Engineer: The target is a MarR family transcriptional regulator from Sphingomonadales, possibly just one domain of it: MTILDDVERFVSRLSPEPVCDDCIAEKLGLSVRQHANHKTRELAGSNGFERRKDPCSLCGGVTKLVIRRH

The starting nanobody, numbered sequentially along its chain, is: QVQLVESGGGLVQPGGSLRLSCAASGSLFHIFDRGWYRQAPGKQRELVAHITSRGTTNYADSVKGRFTISRDNAKNTVYLQMNSLKPEDTAVYYCNEIFYIVTPDGRYELKPVASWGQGTQVTVSS

Backbone model:
Amino acid sequence: MTILDDVERFVSRLSPEPVCDDCIAEKLGLSVRQHANHKTRELAGSNGFERRKDPCSLCGGVTKLVIRRH
Amino acid sequence: QVQLVESGGGLVQPGGSLRLSCAASGSLFHIFDRGWYRQAPGKQRELVAHITSRGTTNYADSVKGRFTISRDNAKNTVYLQMNSLKPEDTAVYYCNEIFYIVTPDGRYELKPVASWGQGTQVTVSS
């Protein structure tokens, strides 16, 4: 399984909760936070994935760059 | 996507025991907390047992001391050992992945993943 697959599955399981790149990296054990950012950018705009600035459901940060799956 | 298959239910007399299993397909099994819920006819689904990704367990008061949740990450399987069963335990039992969210007012709320398996029926009757 690729990092993209893991990110896609993780965000999909939390649907419809928005989650930020930092929380994705932490939960999946990614050593480089930018791997999460690159993958959420790749997912956004198709298959119900949407990126925006919103509160993160996992950490509670109020203005985060998050992704969710409708 | 994850699929959850519950099994091990059946008809048992009061005081009896059953062991439920929950096979999860897909990756990321070790990341999520897991739990067993039950739903009796006309009632809301309730969480009865919770096991964290690190193995810490919590139980509803109504089952504490009688039920034991466990997980086997190598087999992607969660178990519920149910002892000293009572007619009040009659319900459809569901397993699920669970995660915490932070609500807008800053409180922690435990949520199940939105999709559910078919469940397994447990009936305790003489």

Analyst: All structures and changes in binding here come from computation, not measurement.

Engineer: The first trial is S27N, in CDR1. The serine hydrogen-bonds to target R9 and, through its backbone, to R13. What happens?

Analyst: Predicted binding is essentially unchanged, so the starting design remains the reference. Asparagine keeps the backbone bond and bonds to target D6 instead of R9, probably an even trade.

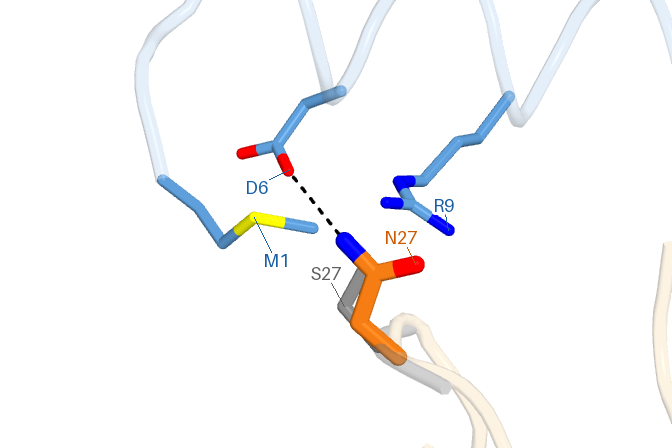
S27N near target M1, D6 and R9, with the old side chain gray, the new one orange and target residues blue. Here and below, any dashes link polar atoms that lie close in one sampled model; the discussion ignores those that don't recur across predictions.

Engineer: What about S27K/F99Y/I101Y? Besides that serine, it replaces CDR3's F99, which rests against target L14 and E17, and I101, against E17 and S57.

Analyst: That is a poorer predicted binder. It has no reliable placement on the target, so the contacts cannot say which edit is responsible.

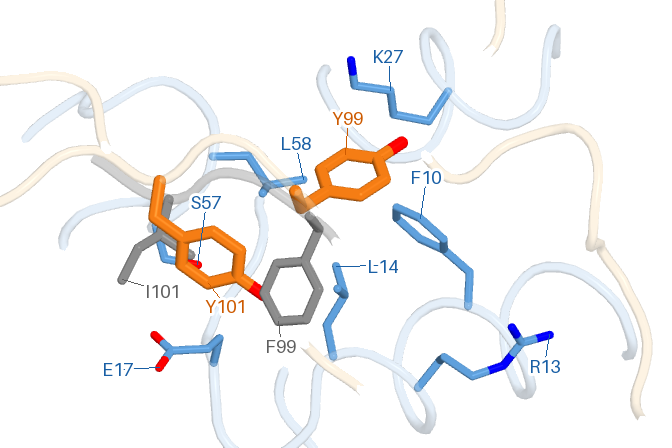
F99Y and I101Y with target residues including L14, E17 and S57.

Engineer: Next is L28R/I31D/F99M. Along with F99, it changes binder L28, which lies against target D6, R9, F10, R13 and L28, and I31, which also meets the target's L28.

Analyst: It is predicted to destabilize the complex severely, and no dependable pose emerges. Putting charges in place of greasy CDR1 side chains may be costly, though the edits are not separated.

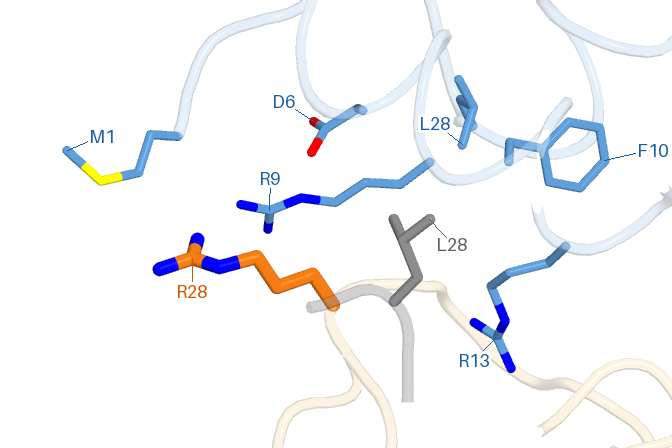
L28R among target M1, D6, R9, F10, R13 and L28.

Engineer: And S27G/H30Y/F99I? S27 bonds to target R9 and R13, H30 has no lasting contact, and F99 meets L14 and E17.

Analyst: This is predicted to stabilize the complex and becomes the reference. I99 sits against target F10, L14 and L58, a hydrophobic patch that plausibly suits a compact, branched side chain. G27 keeps only the backbone bond to R13, G26 adds its own, and I31 reaches F10, while Y30 stays free. Binder L28 leaves target L28, and V113 leaves R13. No single edit can take the credit.

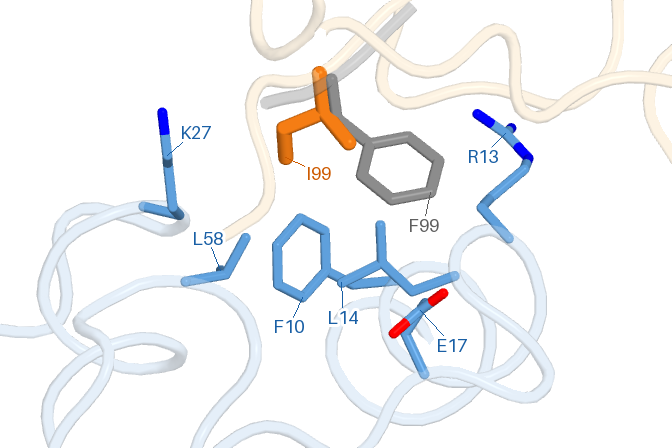
F99I with target residues including F10, L14 and L58.

Engineer: What does F32S do on its own? This CDR1 phenylalanine presses against target F10 and R13.

Analyst: It makes a far poorer predicted binder, with no trustworthy pose. Serine presumably cannot replace the broad ring that covers the target's aromatic F10 and the long side chain of R13.

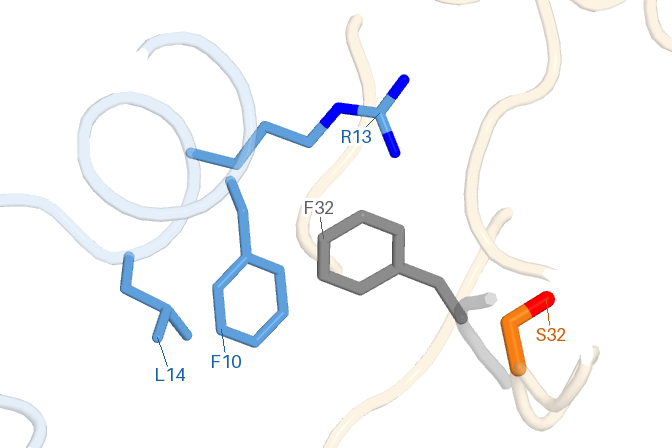
F32S beside target F10, R13 and L14.

Engineer: How about I99W, where the isoleucine touches target F10, L14 and L58?

Analyst: The complex is predicted to be strongly destabilized. Tryptophan keeps those neighbors and also reaches target K27, so lost contacts are not the explanation. Its bulk may simply fit the patch badly.

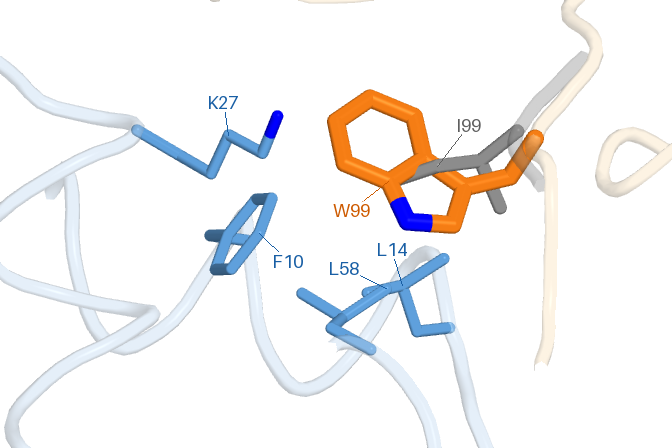
I99W among target F10, L14, K27 and L58.

Engineer: Then Y100L, in CDR3. The tyrosine only grazes target S57 and L58.

Analyst: We get a better predicted binder, and it takes over as the reference. Leucine brushes the same residues just as lightly, so the contacts do not explain the gain.

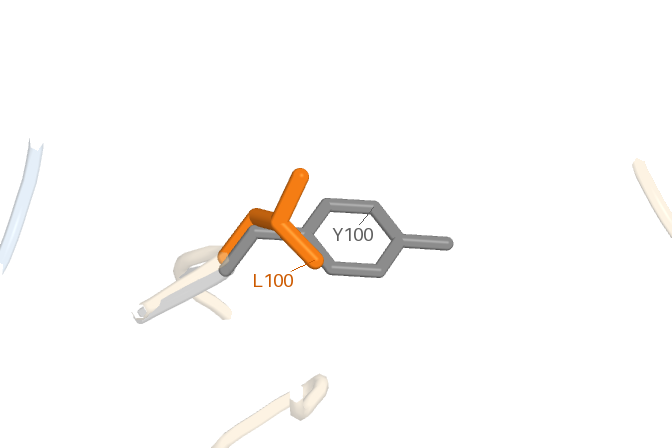
Y100L, with no target residue close enough to draw.

Engineer: What of F32L/E97Y/I99N? F32 covers target F10 and R13, CDR3's E97 forms a salt bridge with R13, and I99 fills the hydrophobic patch.

Analyst: Together they are predicted to destabilize the complex greatly, leaving the pose uncertain. Losing the ring, losing the charge pair or putting an amide against greasy residues could each contribute.

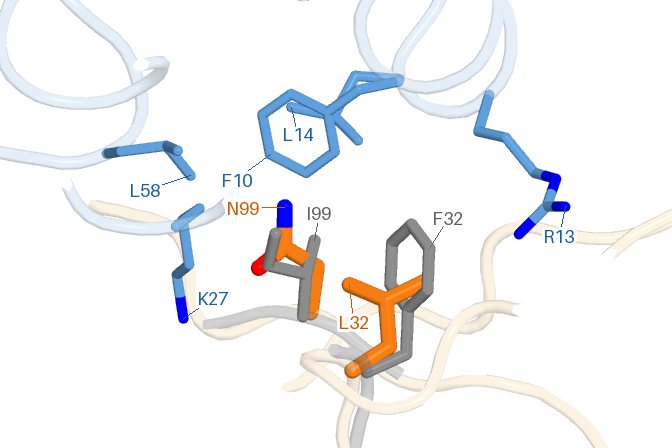
I99N and F32L laid onto the earlier design's pose, near target F10, R13, L14, K27 and L58.

Engineer: Now I31V/E109Y/P112I. I31 touches target F10 and K27, while E109 and P112 in CDR3 make no steady contact.

Analyst: This variant is a better predicted binder and is carried forward. V31 keeps the same partners and I112 stays free. Y109 hydrogen-bonds to target E17, though K111 loses its salt bridge there. Y30 now leans on target L28 and bonds to its backbone, and R54 pairs with target E26. Replacing an acid with a hydrogen-bond donor near E17 may help, but that edit is not isolated.

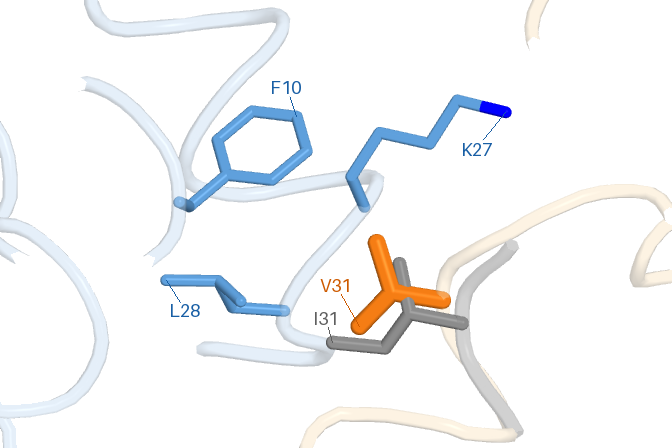
I31V beside target F10, K27 and L28.

Engineer: Take L28N/V31L/F32Q, all in CDR1. Binder L28 contacts target D6, R9, F10 and R13, V31 contacts F10 and K27, and F32 contacts F10 and R13.

Analyst: The result is a much poorer predicted binder. N28 only skims D6 and R9, L31 retains just F10, and Q32 has no lasting partner. The bonds from G26 and G27 to R13 vanish, as does Y30's to the target backbone. The polar replacements probably loosen the loop's hold around F10.

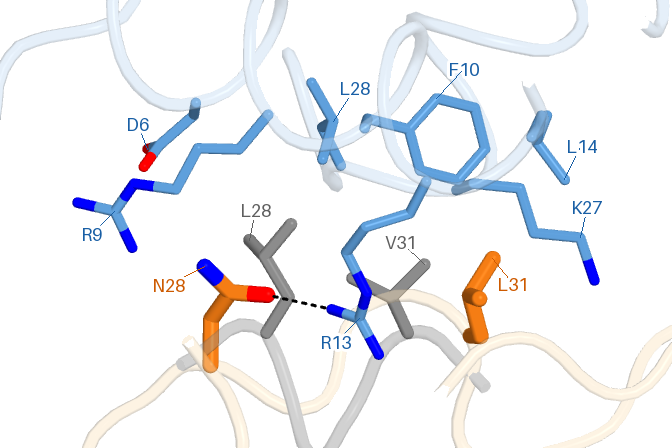
L28N and V31L with target residues including D6, R9, F10 and K27.

Engineer: Does D105S matter? That CDR3 aspartate has no steady partner on the target.

Analyst: Predicted stability hardly moves, and the reference stays. Serine finds no partner either, which likely explains the indifference.

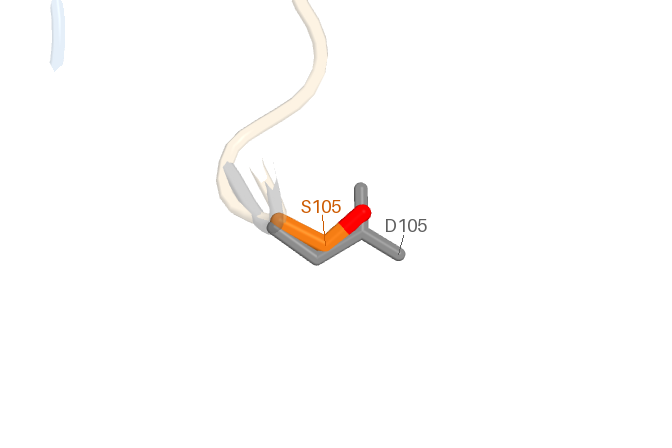
D105S, with no target residue near enough to show.

Engineer: And L28Q/F32L/I99M? Binder L28 and F32 both meet target F10 and R13, with L28 also on D6 and R9, and I99 meets F10, L14 and L58.

Analyst: A large destabilization is predicted. M99 keeps the isoleucine's contacts, but Q28 just brushes target M1 and D6, and L32 hardly reaches F10 and R13. V2, G26 and G27 let go of R13, although V113 gains a backbone bond to it. The contacts point toward CDR1 as the likelier cause.

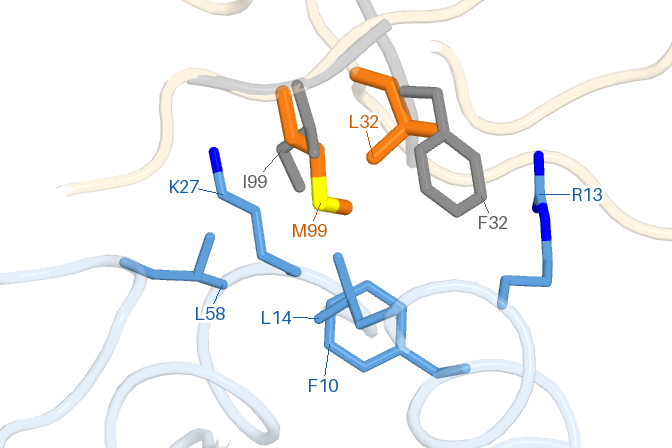
I99M and F32L among target F10, R13, L14, K27 and L58.

Engineer: What about F32R/I101L/Y109T? F32 lies on target F10 and R13, I101 lies on E17 and S57, and Y109 bonds to E17.

Analyst: It is a far poorer predicted binder, and its placement is unreliable. An arginine next to target R13 could be repelled, but the other edits may matter too.

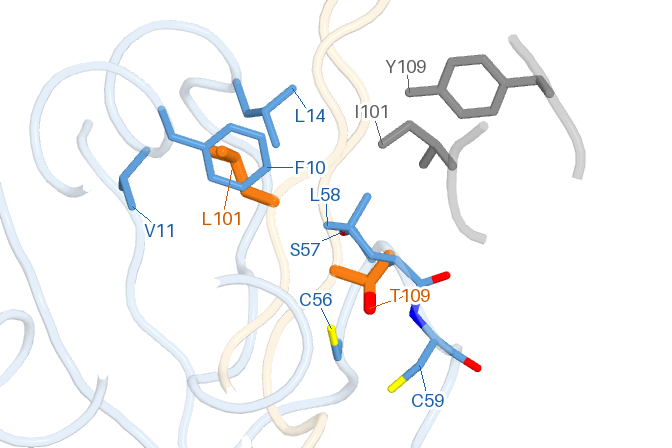
I101L and Y109T laid onto the earlier design's pose, with target residues including L14, C56, S57 and L58.

Engineer: R54G is in CDR2, where the arginine makes a salt bridge with target E26. How does it fare?

Analyst: The complex is predicted to be about as stable as before, so the reference is retained. Glycine makes no contact, which suggests that this bridge contributes little.

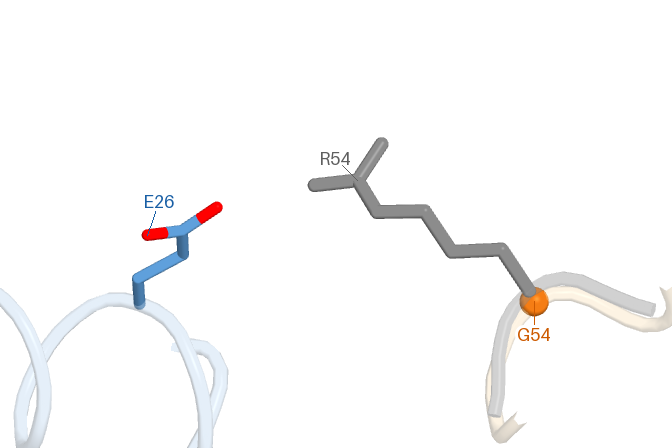
R54G beside target E26.

Engineer: Consider I101P/Y109R/K111F, all in CDR3. Each old residue touches target E17, with I101 also on S57 and K111 on L14.

Analyst: These edits are predicted to destabilize the complex sharply. P101 only grazes target L58, and neither R109 nor F111 holds a contact. Even arginine fails to pair with E17, perhaps because proline reshapes the loop, though nothing isolates that.

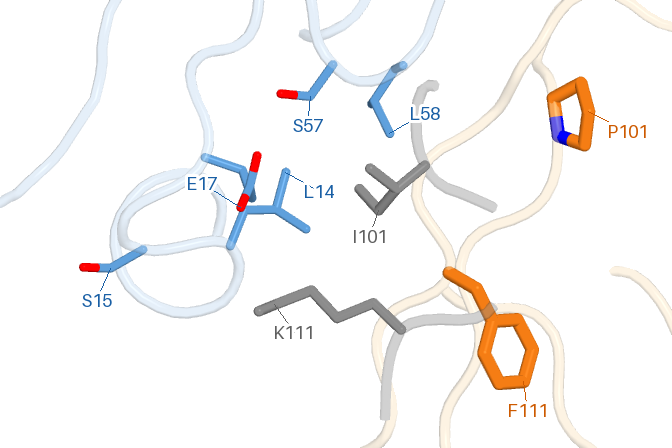
K111F and I101P near target L14, S15, E17, S57 and L58.

Engineer: How does L28I/F32Y/I101V compare? Binder L28 rests on target D6, R9, F10 and R13, F32 on F10 and R13, and I101 on E17 and S57.

Analyst: It is a poorer predicted binder. Y32 keeps the ring contacts and bonds to target F10's backbone, while V102 settles against S57 and P104 against P55. However, I28 makes only glancing contacts, V101 loses E17, and the hydrogen bonds from G26, G27 and Y30 disappear. Side-chain shape seems to matter even when the chemistry is similar.

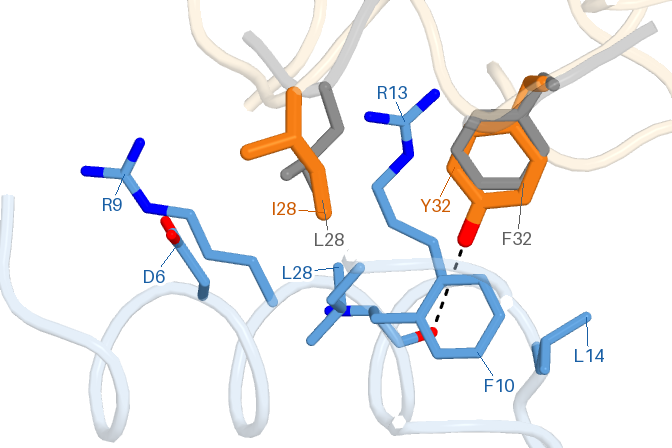
L28I and F32Y with target D6, R9, F10, R13, L14 and L28.

Engineer: And T52S, at a CDR2 threonine with no consistent target contact?

Analyst: There is no appreciable predicted change, and the edit is not kept. Serine also stays clear of the target, so the lost methyl group probably matters little.

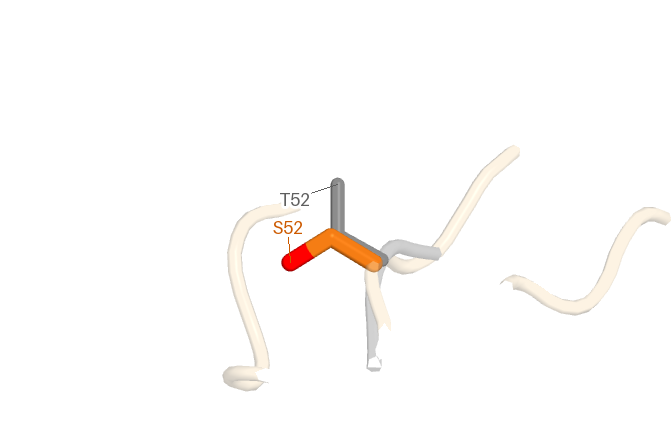
T52S, with no target residue within drawing range.

Engineer: Next comes R34M/S53T/Y108K. S53 in CDR2 lightly touches target K27, while R34 in CDR1 and Y108 in CDR3 have no steady contact.

Analyst: The set is predicted to stabilize the complex, making it the new reference. None of the new side chains holds a target contact. Elsewhere, F32 extends to target L14 and V113 gains a backbone bond to R13, while G26 and G27 lose theirs and R54 parts from E26. Any benefit looks indirect, and the contacts do not settle its cause.

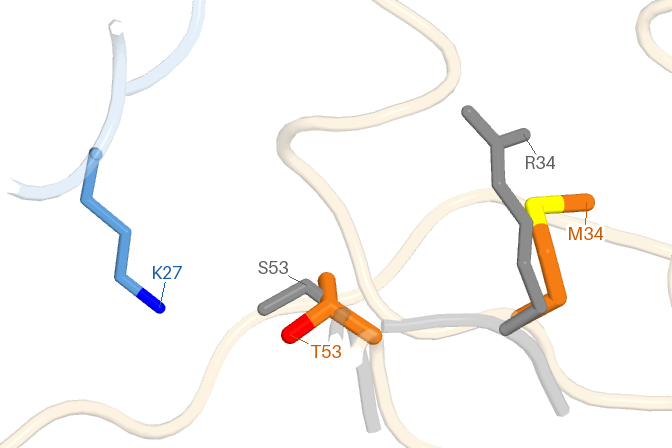
S53T and R34M, with target K27.

Engineer: What about Y30M/I101N/K111Y? Y30 leans on target L28 and bonds to its backbone, I101 meets E17 and S57, and K111 meets L14 and E17.

Analyst: This one is predicted to destabilize the complex. Y111 keeps the lysine's neighbors and bonds to target S15's backbone. G27 regains R13, I99 reaches target K27, and V102 reaches C59. But M30 has no lasting contact, N101 keeps only S57, and the bonds from Y109 to E17 and V113 to R13 go. Those losses apparently outweigh the gains.

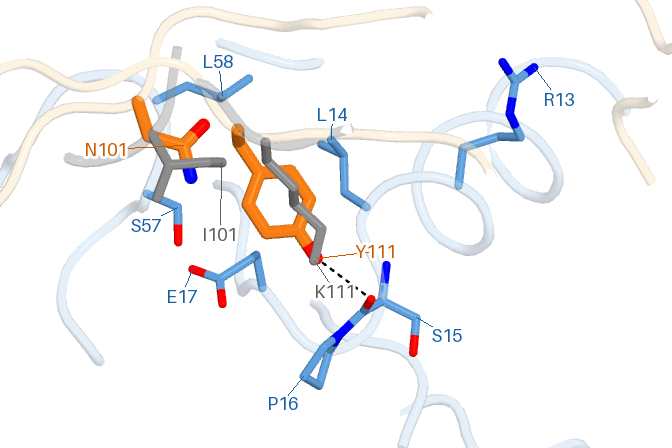
K111Y and I101N with target residues including L14, S15, E17 and S57.

Engineer: Which design is best overall?

Analyst: The one carrying S27G/H30Y/I31V/R34M/S53T/F99I/Y100L/Y108K/E109Y/P112I. It is a far better predicted binder than the start, and its interface is modelled with confidence.

Its sequence is: QVQLVESGGGLVQPGGSLRLSCAASGGLFYVFDMGWYRQAPGKQRELVAHITTRGTTNYADSVKGRFTISRDNAKNTVYLQMNSLKPEDTAVYYCNEIILIVTPDGRKYLKIVASWGQGTQVTVSS

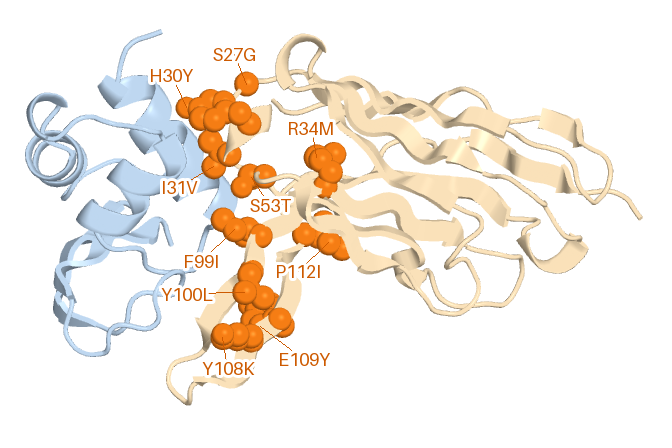
The whole final complex, with the target pale blue, the binder pale orange and side chains that differ from the start as orange spheres.

Engineer: So what does this target want from a binder?

Analyst: The predictions favor hydrophobic coverage of target F10 and L14, on its helical surface, and of L58 in a nearby loop. On the binder, that means leucine at 28, a small branched residue at 31, phenylalanine at 32 and isoleucine at 99. The evidence is clearest at 32 and 99, where single edits have large predicted effects. Leucine is also favored over tyrosine at 100, for reasons the contacts do not reveal.

Around that core, the favored design has E97 paired with target R13, which V2 and V113 also touch. I101, Y109 and K111 surround target E17, V102 bonds backbone to backbone with S57, and Y30 holds the target's L28. Support for these comes from modelled contacts and combined edits, so it is less direct.

The predictions argue against serine at 32 and tryptophan at 99 and, more tentatively, against polar or charged residues at 28, 31 and 32 or replacing I101. Binder positions 27, 52, 54 and 105 tolerate the single edits tried, so these look like the places with more freedom.